# Fitting a minibinder to an H-NS-like protein

A tryptophan stands out on one helix of this target, its broad ring flanked by aliphatic side chains. It belongs to a DNA-binding protein H-NS-like C-terminal domain-containing protein from Burkholderiaceae, and the starting design, a 94-residue helical minibinder, is modelled against it. Every structure and binding effect here is a computational prediction, with no experimental measurement behind it.

Target sequence: MSESDSAKLAAVAWIREQMDRHALTFDDLVEAGCFDKVATASSGAEEPAPSPATGAAPKPAGARPLYRNAMGQSWDGQGEYPDWLQRAVNAGQSIEFFRVD

Starting binder: SMMAVIIKTFQLFILLYMAMNGSKEALRMLKMHYRMLRRYVKRMVKRDPSLSKKTKRRLRRIVRLLKRMVRKVKKGKLSPADLIKEGNKVMANV

Folding the sequences together gives this model.
């Protein structure tokens, strides 16, 4: 094995070892929103949670999102968590991490 | 919470590794995730009254060390050995 490949393997092993010490897996990091997925053709996510009740409580006048992730997905803070935020919270990430103010 | 910092730190380590291996997409995401961490830590240090002076200092050092690694990988100067060496310094503050 070349020296470069050996050094790269050592770095990956080091990362995994540190994560194991904190009881974290690569899946946890993926769920927390680390990597760009081809999440949907509609990355606009204008319908991540289409309202089933058209007459439900109207959204506040603010179109400004309160939360945004690194992939540009956003949420106005109303209603159910979007899938990307729910997965991040399930993986142990704080929703405050995504707050844009 | 410190767990949120830890999770983001590991995400940054993986992105640093991918970016040093030439992934332009990983480099783009690395810069975005680094900014998320910097903003989060700034708010924690400013707004969380339960944080000791020592913990605030550790959080600031984590951000500074990670910034240096991001700079190095942008210049193509971060090696796997550098990642381990500087990463150990980061983890000493976690």

Substitutions are always in the binder. Each variant is built on, and compared with, the best design so far, called the parent.

## Phe13Glu

Phe13, in the binder's first helix, rests against target Trp14 and Ile15. With glutamate there, the variant is predicted to bind far worse. No reliable binding pose emerges, probably because a carboxylate is a poor replacement for an aromatic ring on this nonpolar surface.

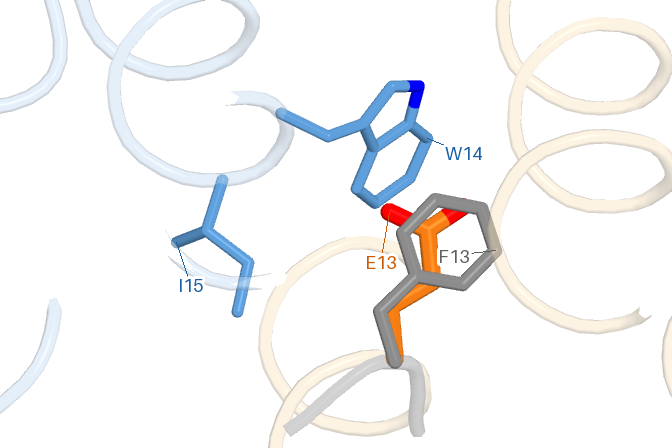
Phe13Glu beside target Trp14 and Ile15, with the old side chain gray, the new one orange and target residues blue. In every panel, a dashed line is a polar contact in that particular model; a bond that most other predictions lack is treated as absent in the text.

## Ile14Pro

Next door, binder Ile14 meets target Phe26, Leu29 and Phe35. Proline brings a large predicted loss, and again the complex cannot be modelled with confidence. Lacking a backbone NH, proline likely disrupts the helix as well as giving up hydrophobic packing.

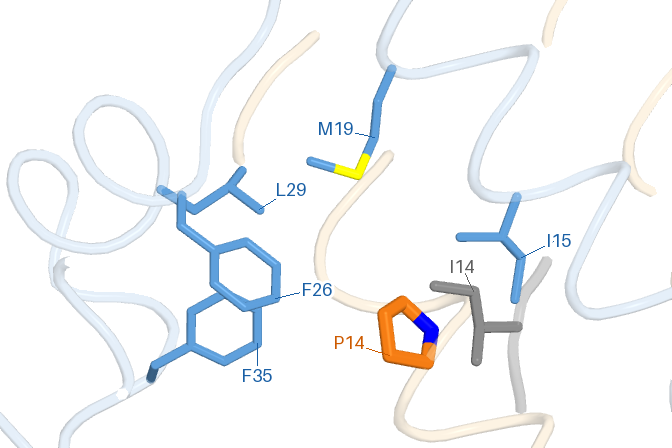
Ile14Pro with target Phe26, Leu29 and Phe35.

## Tyr17Glu

Farther along the helix, Tyr17 covers target Lys8, Ala11 and Val12. The glutamate variant is inferior by the score. Glu17 touches target Val12 and Ile15 and forms no salt bridge with the lysine, so it seems to surrender the ring's packing for little return.

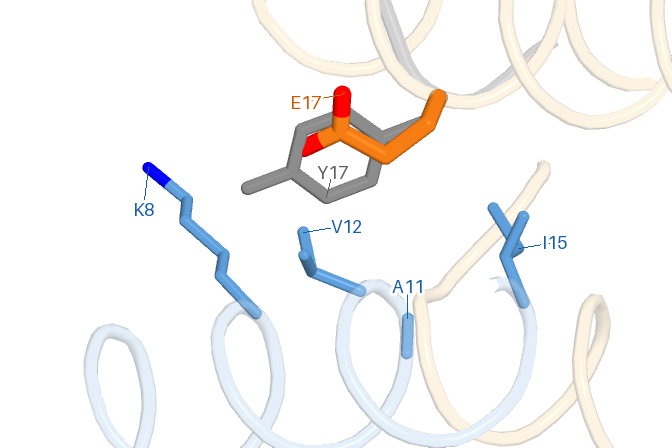
Tyr17Glu with target Lys8, Ala11, Val12 and Ile15.

## Lys8Arg/Thr9Ile/His33Asn

The binder's own Lys8 leans on target Phe97, while Thr9 has no lasting contact. His33, in the second helix, hydrogen-bonds to the backbone of target Cys34 and packs against that residue and Ala70.

Together, the substitutions are expected to enhance affinity, and this variant becomes the parent. Arg8 keeps Phe97 and adds hydrogen bonds to target Gln93 and the backbone of Ala32 and Gly33. Ile9 makes no steady contact, and Asn33 retains only the backbone bond. Arginine's many hydrogen-bond donors offer a plausible explanation, though the credit cannot be divided among the three changes.

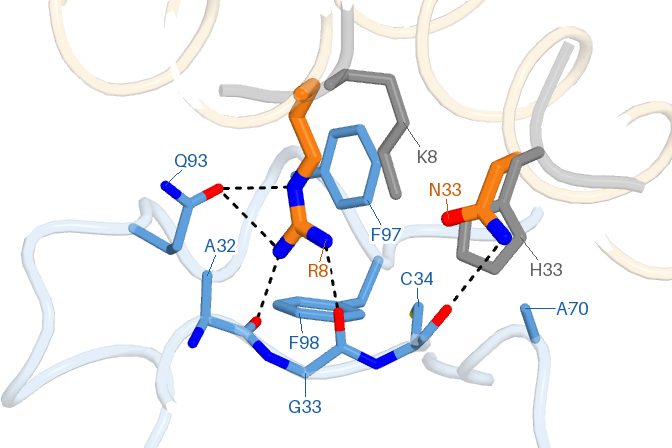
Lys8Arg and His33Asn with target Ala32, Gly33, Cys34, Ala70, Gln93 and Phe97.

## Met36Glu

Binder Met36 reaches from the second helix to target Cys34, Asn69, Ala70, Phe97 and Phe98. Glutamate is expected to reduce affinity sharply. It holds none of those contacts, suggesting that a charge is unwelcome beside the paired phenylalanines.

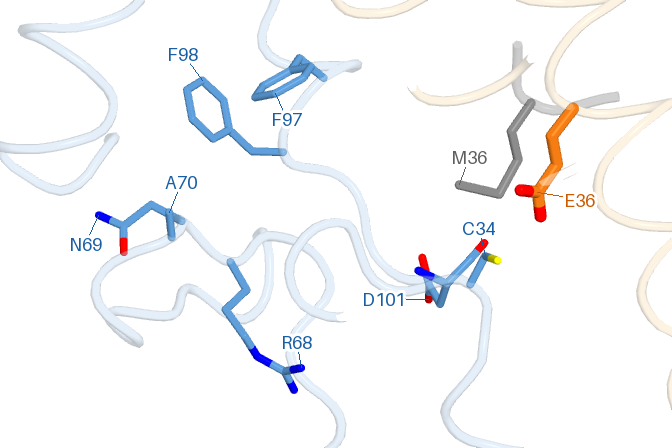
Met36Glu with target Cys34, Asn69, Ala70, Phe97 and Phe98.

## Arg8Leu

In the parent, Arg8 links target Ala32, Gly33, Gln93 and Phe97. Changing it to leucine gives a large predicted loss. Leu8 still touches Phe97, but the hydrogen bonds vanish, so nonpolar packing alone appears insufficient here.

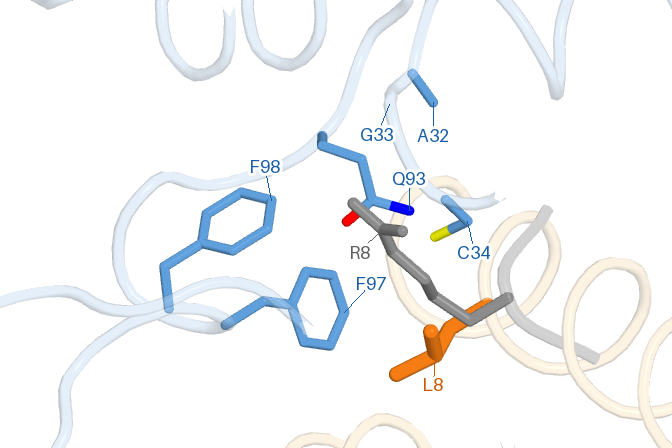
Arg8Leu with target Ala32, Gly33, Gln93 and Phe97.

## Phe10Glu/Phe13Asp/Glu25Ala

Binder Phe10 sits among target Gln18, Met19, His22, Leu24 and Leu29. Phe13 lies on target Trp14 and Ile15, and Glu25 only grazes Lys37. The triple variant is far inferior by the score and has no dependable pose. Two new acids on the hydrophobic face are the likely cause, in keeping with Phe13Glu, though their separate effects are unknown.

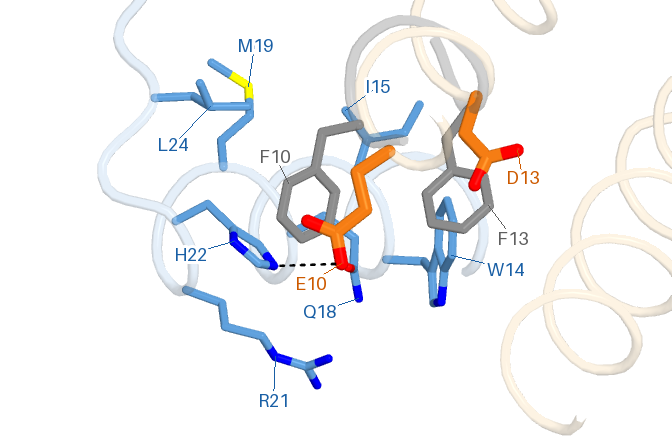
Phe10Glu and Phe13Asp with target Trp14, Ile15, Gln18, Met19, His22 and Leu24.

## Asn21Asp

Binder Asn21 lies against target Lys8. Aspartate leaves predicted binding about the same, and the parent stays. A salt bridge to the lysine does form, but at the edge of the interface, competition from water may cancel its benefit.

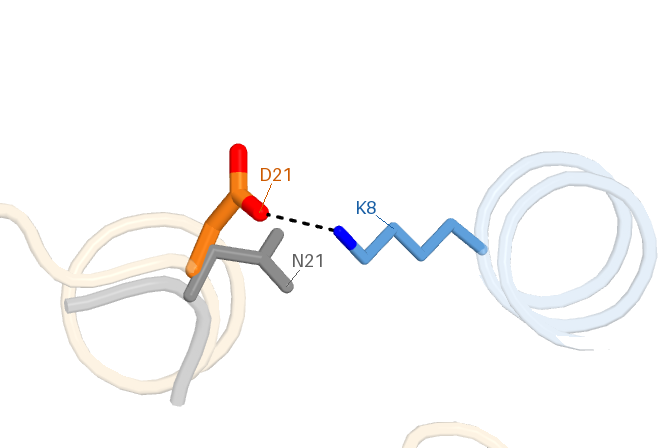
Asn21Asp with target Lys8.

## Leu15Gln

Leu15, in the first helix, contacts target Phe35 and Val38. The glutamine variant is about level with the parent by the score and is not kept. Gln15 loses Val38 but still meets Phe35, suggesting that this position tolerates a neutral polar group.

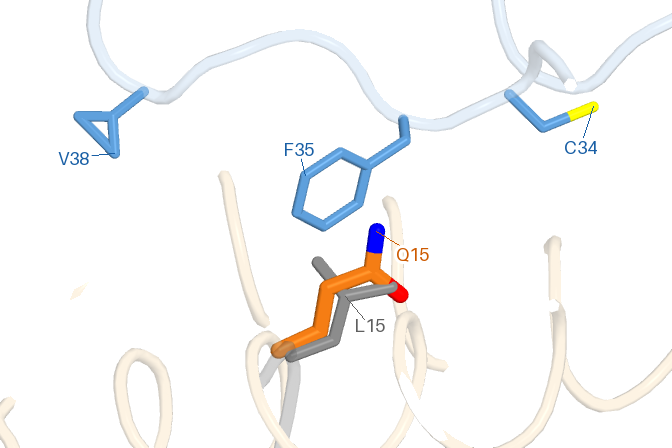
Leu15Gln with target Phe35 and Val38.

## Ile14Val/Glu25Leu/Asn88Asp

Binder Ile14 now touches target Ile15, Phe26 and Phe35, and Glu25 brushes Lys37. Asn88, in the fourth helix, packs against and hydrogen-bonds to target Trp14.

This combination is predicted to bind worse. The shorter Val14 loses Ile15, while Leu25 and Asp88 keep their predecessors' contacts. Looser packing may be responsible, but so might the altered charges.

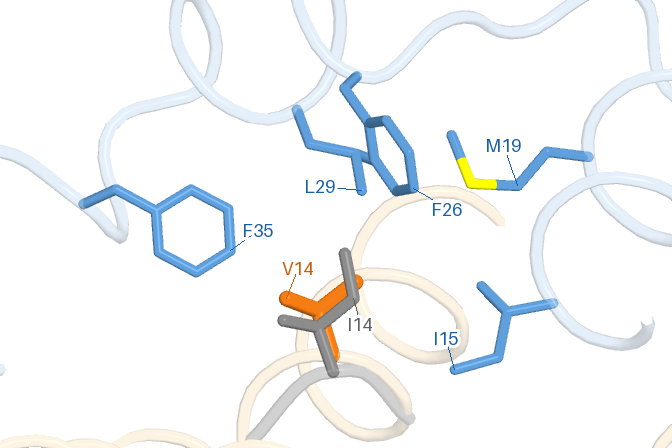
Ile14Val with target Ile15, Phe26 and Phe35.

## Met36Thr/Arg39Lys/Val94Ile

Binder Met36 spans the patch around target Phe97 and Phe98, Arg39 bonds to the backbone of target Arg99, and the terminal Val94 skims His22. The result is a large predicted loss. Thr36 hardly reaches Phe97, Lys39 drops the hydrogen bond, and Ile94 remains marginal. Both shortened side chains could contribute.

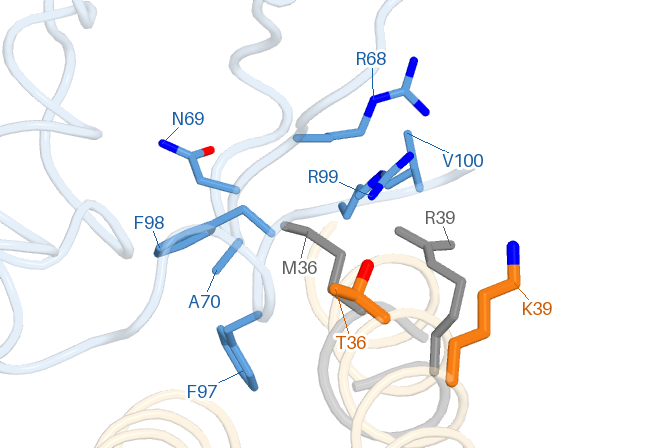
Met36Thr and Arg39Lys with target Phe97, Phe98, Arg99 and Val100.

## Leu15Met/Met36Tyr/Ile84Lys

Binder Leu15 rests on target Phe35 and Val38, and Met36 on the phenylalanine pair. Ile84, in the fourth helix, covers target Ala10, Ala11 and Trp14.

Replacing all three is expected to reduce affinity greatly. The pose shifts: Met15 meets target Cys34 and Phe35, Tyr36 finds no steady partner, and Lys84 keeps only Trp14. A rigid ring may not fit where methionine bends, although the new charge at 84 is also a suspect.

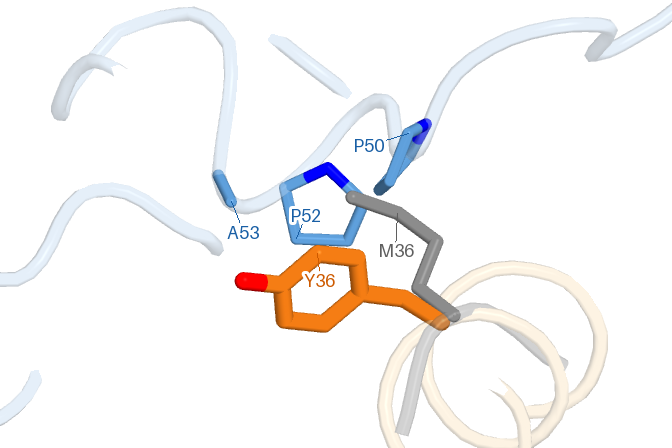
Met36Tyr, with the old binder overlaid on the new pose, and target Pro50, Pro52 and Ala53.

## Phe10Ile

Here Phe10, which contacts target Gln18, Met19, His22, Leu24 and Leu29, changes alone. Isoleucine gives a predicted gain and is carried forward in the new parent. It touches Gln18, Met19 and Leu29, fewer partners than before, so the contacts do not explain the result. Perhaps a smaller hydrophobic group lets the helix settle more easily.

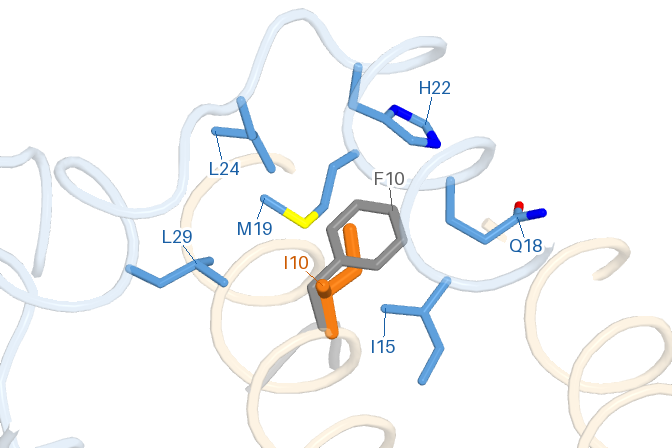
Phe10Ile with target Gln18, Met19, His22, Leu24 and Leu29.

## Arg8Met/Met29Phe/Arg43Tyr

Binder Arg8 bonds to target Ala32, Gly33 and Gln93. In the second helix, Met29 touches target Met71, and Arg43 bonds to the backbone of Glu96 and Arg99.

The variant is predicted to bind much worse. Phe29 adds target Ala70, but Met8 and Tyr43 make only glancing contacts. Losing both arginines' hydrogen bonds probably outweighs the extra packing.

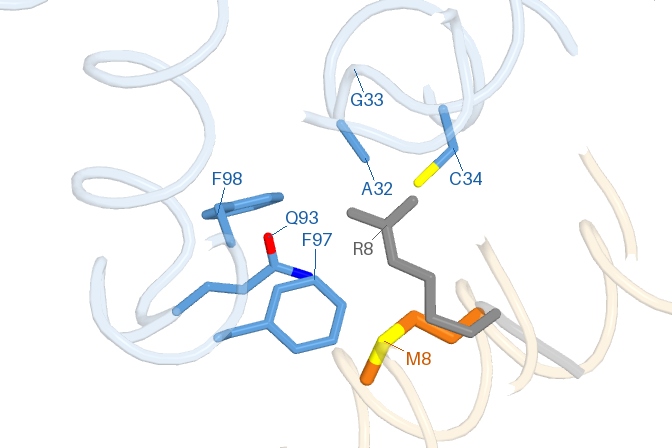
Arg8Met with target Ala32, Gly33, Gln93 and Phe97.

## Arg8Tyr

Tyrosine alone now replaces Arg8, with its contacts to target Ala32, Gly33, Gln93 and Phe97. By the score, this is far inferior. Tyr8 packs against target Cys34, Gln93, Phe97 and Phe98, but hydrogen-bonds only to Ala32. One hydroxyl apparently cannot stand in for a guanidinium group.

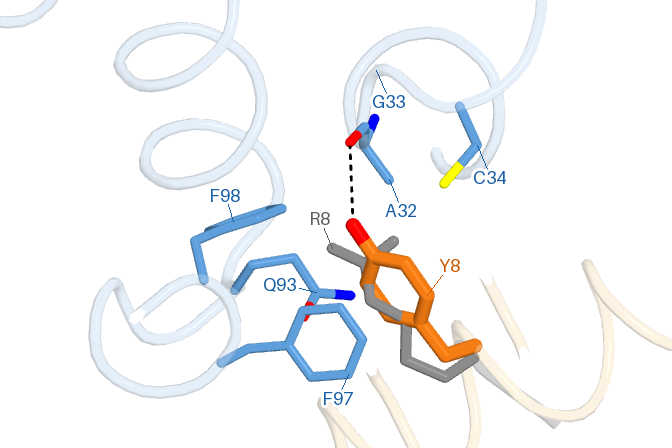
Arg8Tyr with target Ala32, Cys34, Gln93, Phe97 and Phe98.

## Gln11Ala

Gln11, in the first helix, hydrogen-bonds to the backbone of target Leu29 and Gly33 and packs against Leu29 and Phe35. The alanine variant is predicted to bind better and becomes the parent. Ala11 touches only target Cys34, while binder Ala4 picks up Ser94 and Ile7 regains Gly92. With hydrogen bonds lost, including Arg8's to Gly33, the contacts give no clear explanation. Reduced crowding or alanine's preference for helices may help.

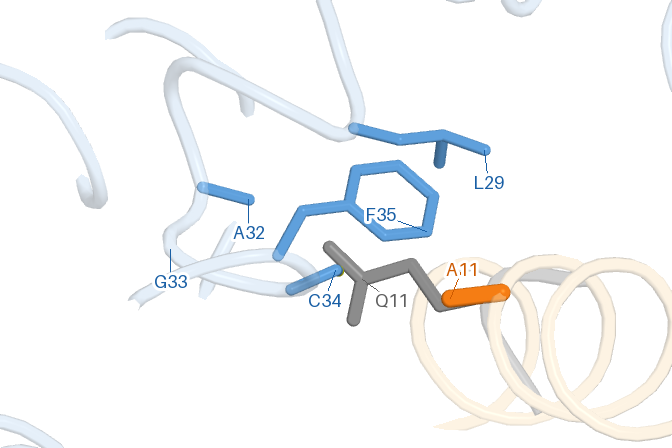
Gln11Ala with target Leu29, Gly33, Cys34 and Phe35.

## What this target wants

The best design carries Lys8Arg/Thr9Ile/Phe10Ile/Gln11Ala/His33Asn. It is predicted to bind far better than the starting design, with a confidently modelled interface.

Final binder: SMMAVIIRIIALFILLYMAMNGSKEALRMLKMNYRMLRRYVKRMVKRDPSLSKKTKRRLRRIVRLLKRMVRKVKKGKLSPADLIKEGNKVMANV

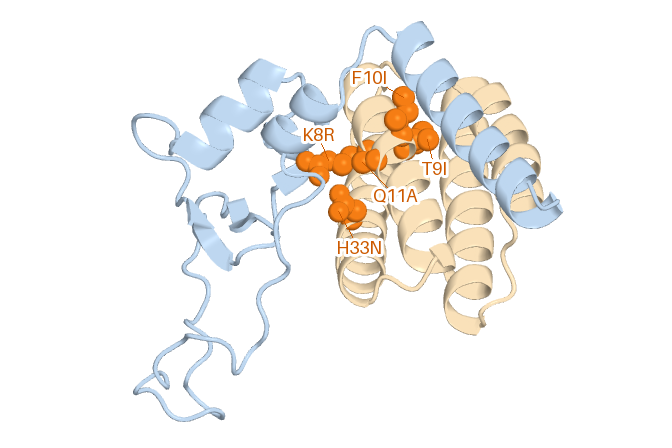
The final complex, with the target pale blue, the binder pale orange and substituted side chains as orange spheres.

The predictions favor a hydrophobic face on the binder's first helix: Phe13 against target Trp14 and Ile15, Ile14 against Phe26 and Phe35, and Tyr17 over Ala11 and Val12. Smaller is preferred at two positions, with isoleucine at 10 and alanine at 11. Position 8 favors arginine, which bonds to the target backbone while lying against Phe97.

On the second helix, the models favor flexible, nonpolar Met36 against target Phe97 and Phe98. Binder Arg39 and Arg43, which bond to the nearby target backbone, and Ile84 and Asn88, beside target Trp14, also look worth keeping, though none was changed alone. Binder positions 15 and 21 allow some latitude.

The predictions argue against acids at binder positions 13, 17 and 36, proline at 14, and leucine or tyrosine at 8. An added salt bridge or hydrogen bond is no guarantee of a predicted gain.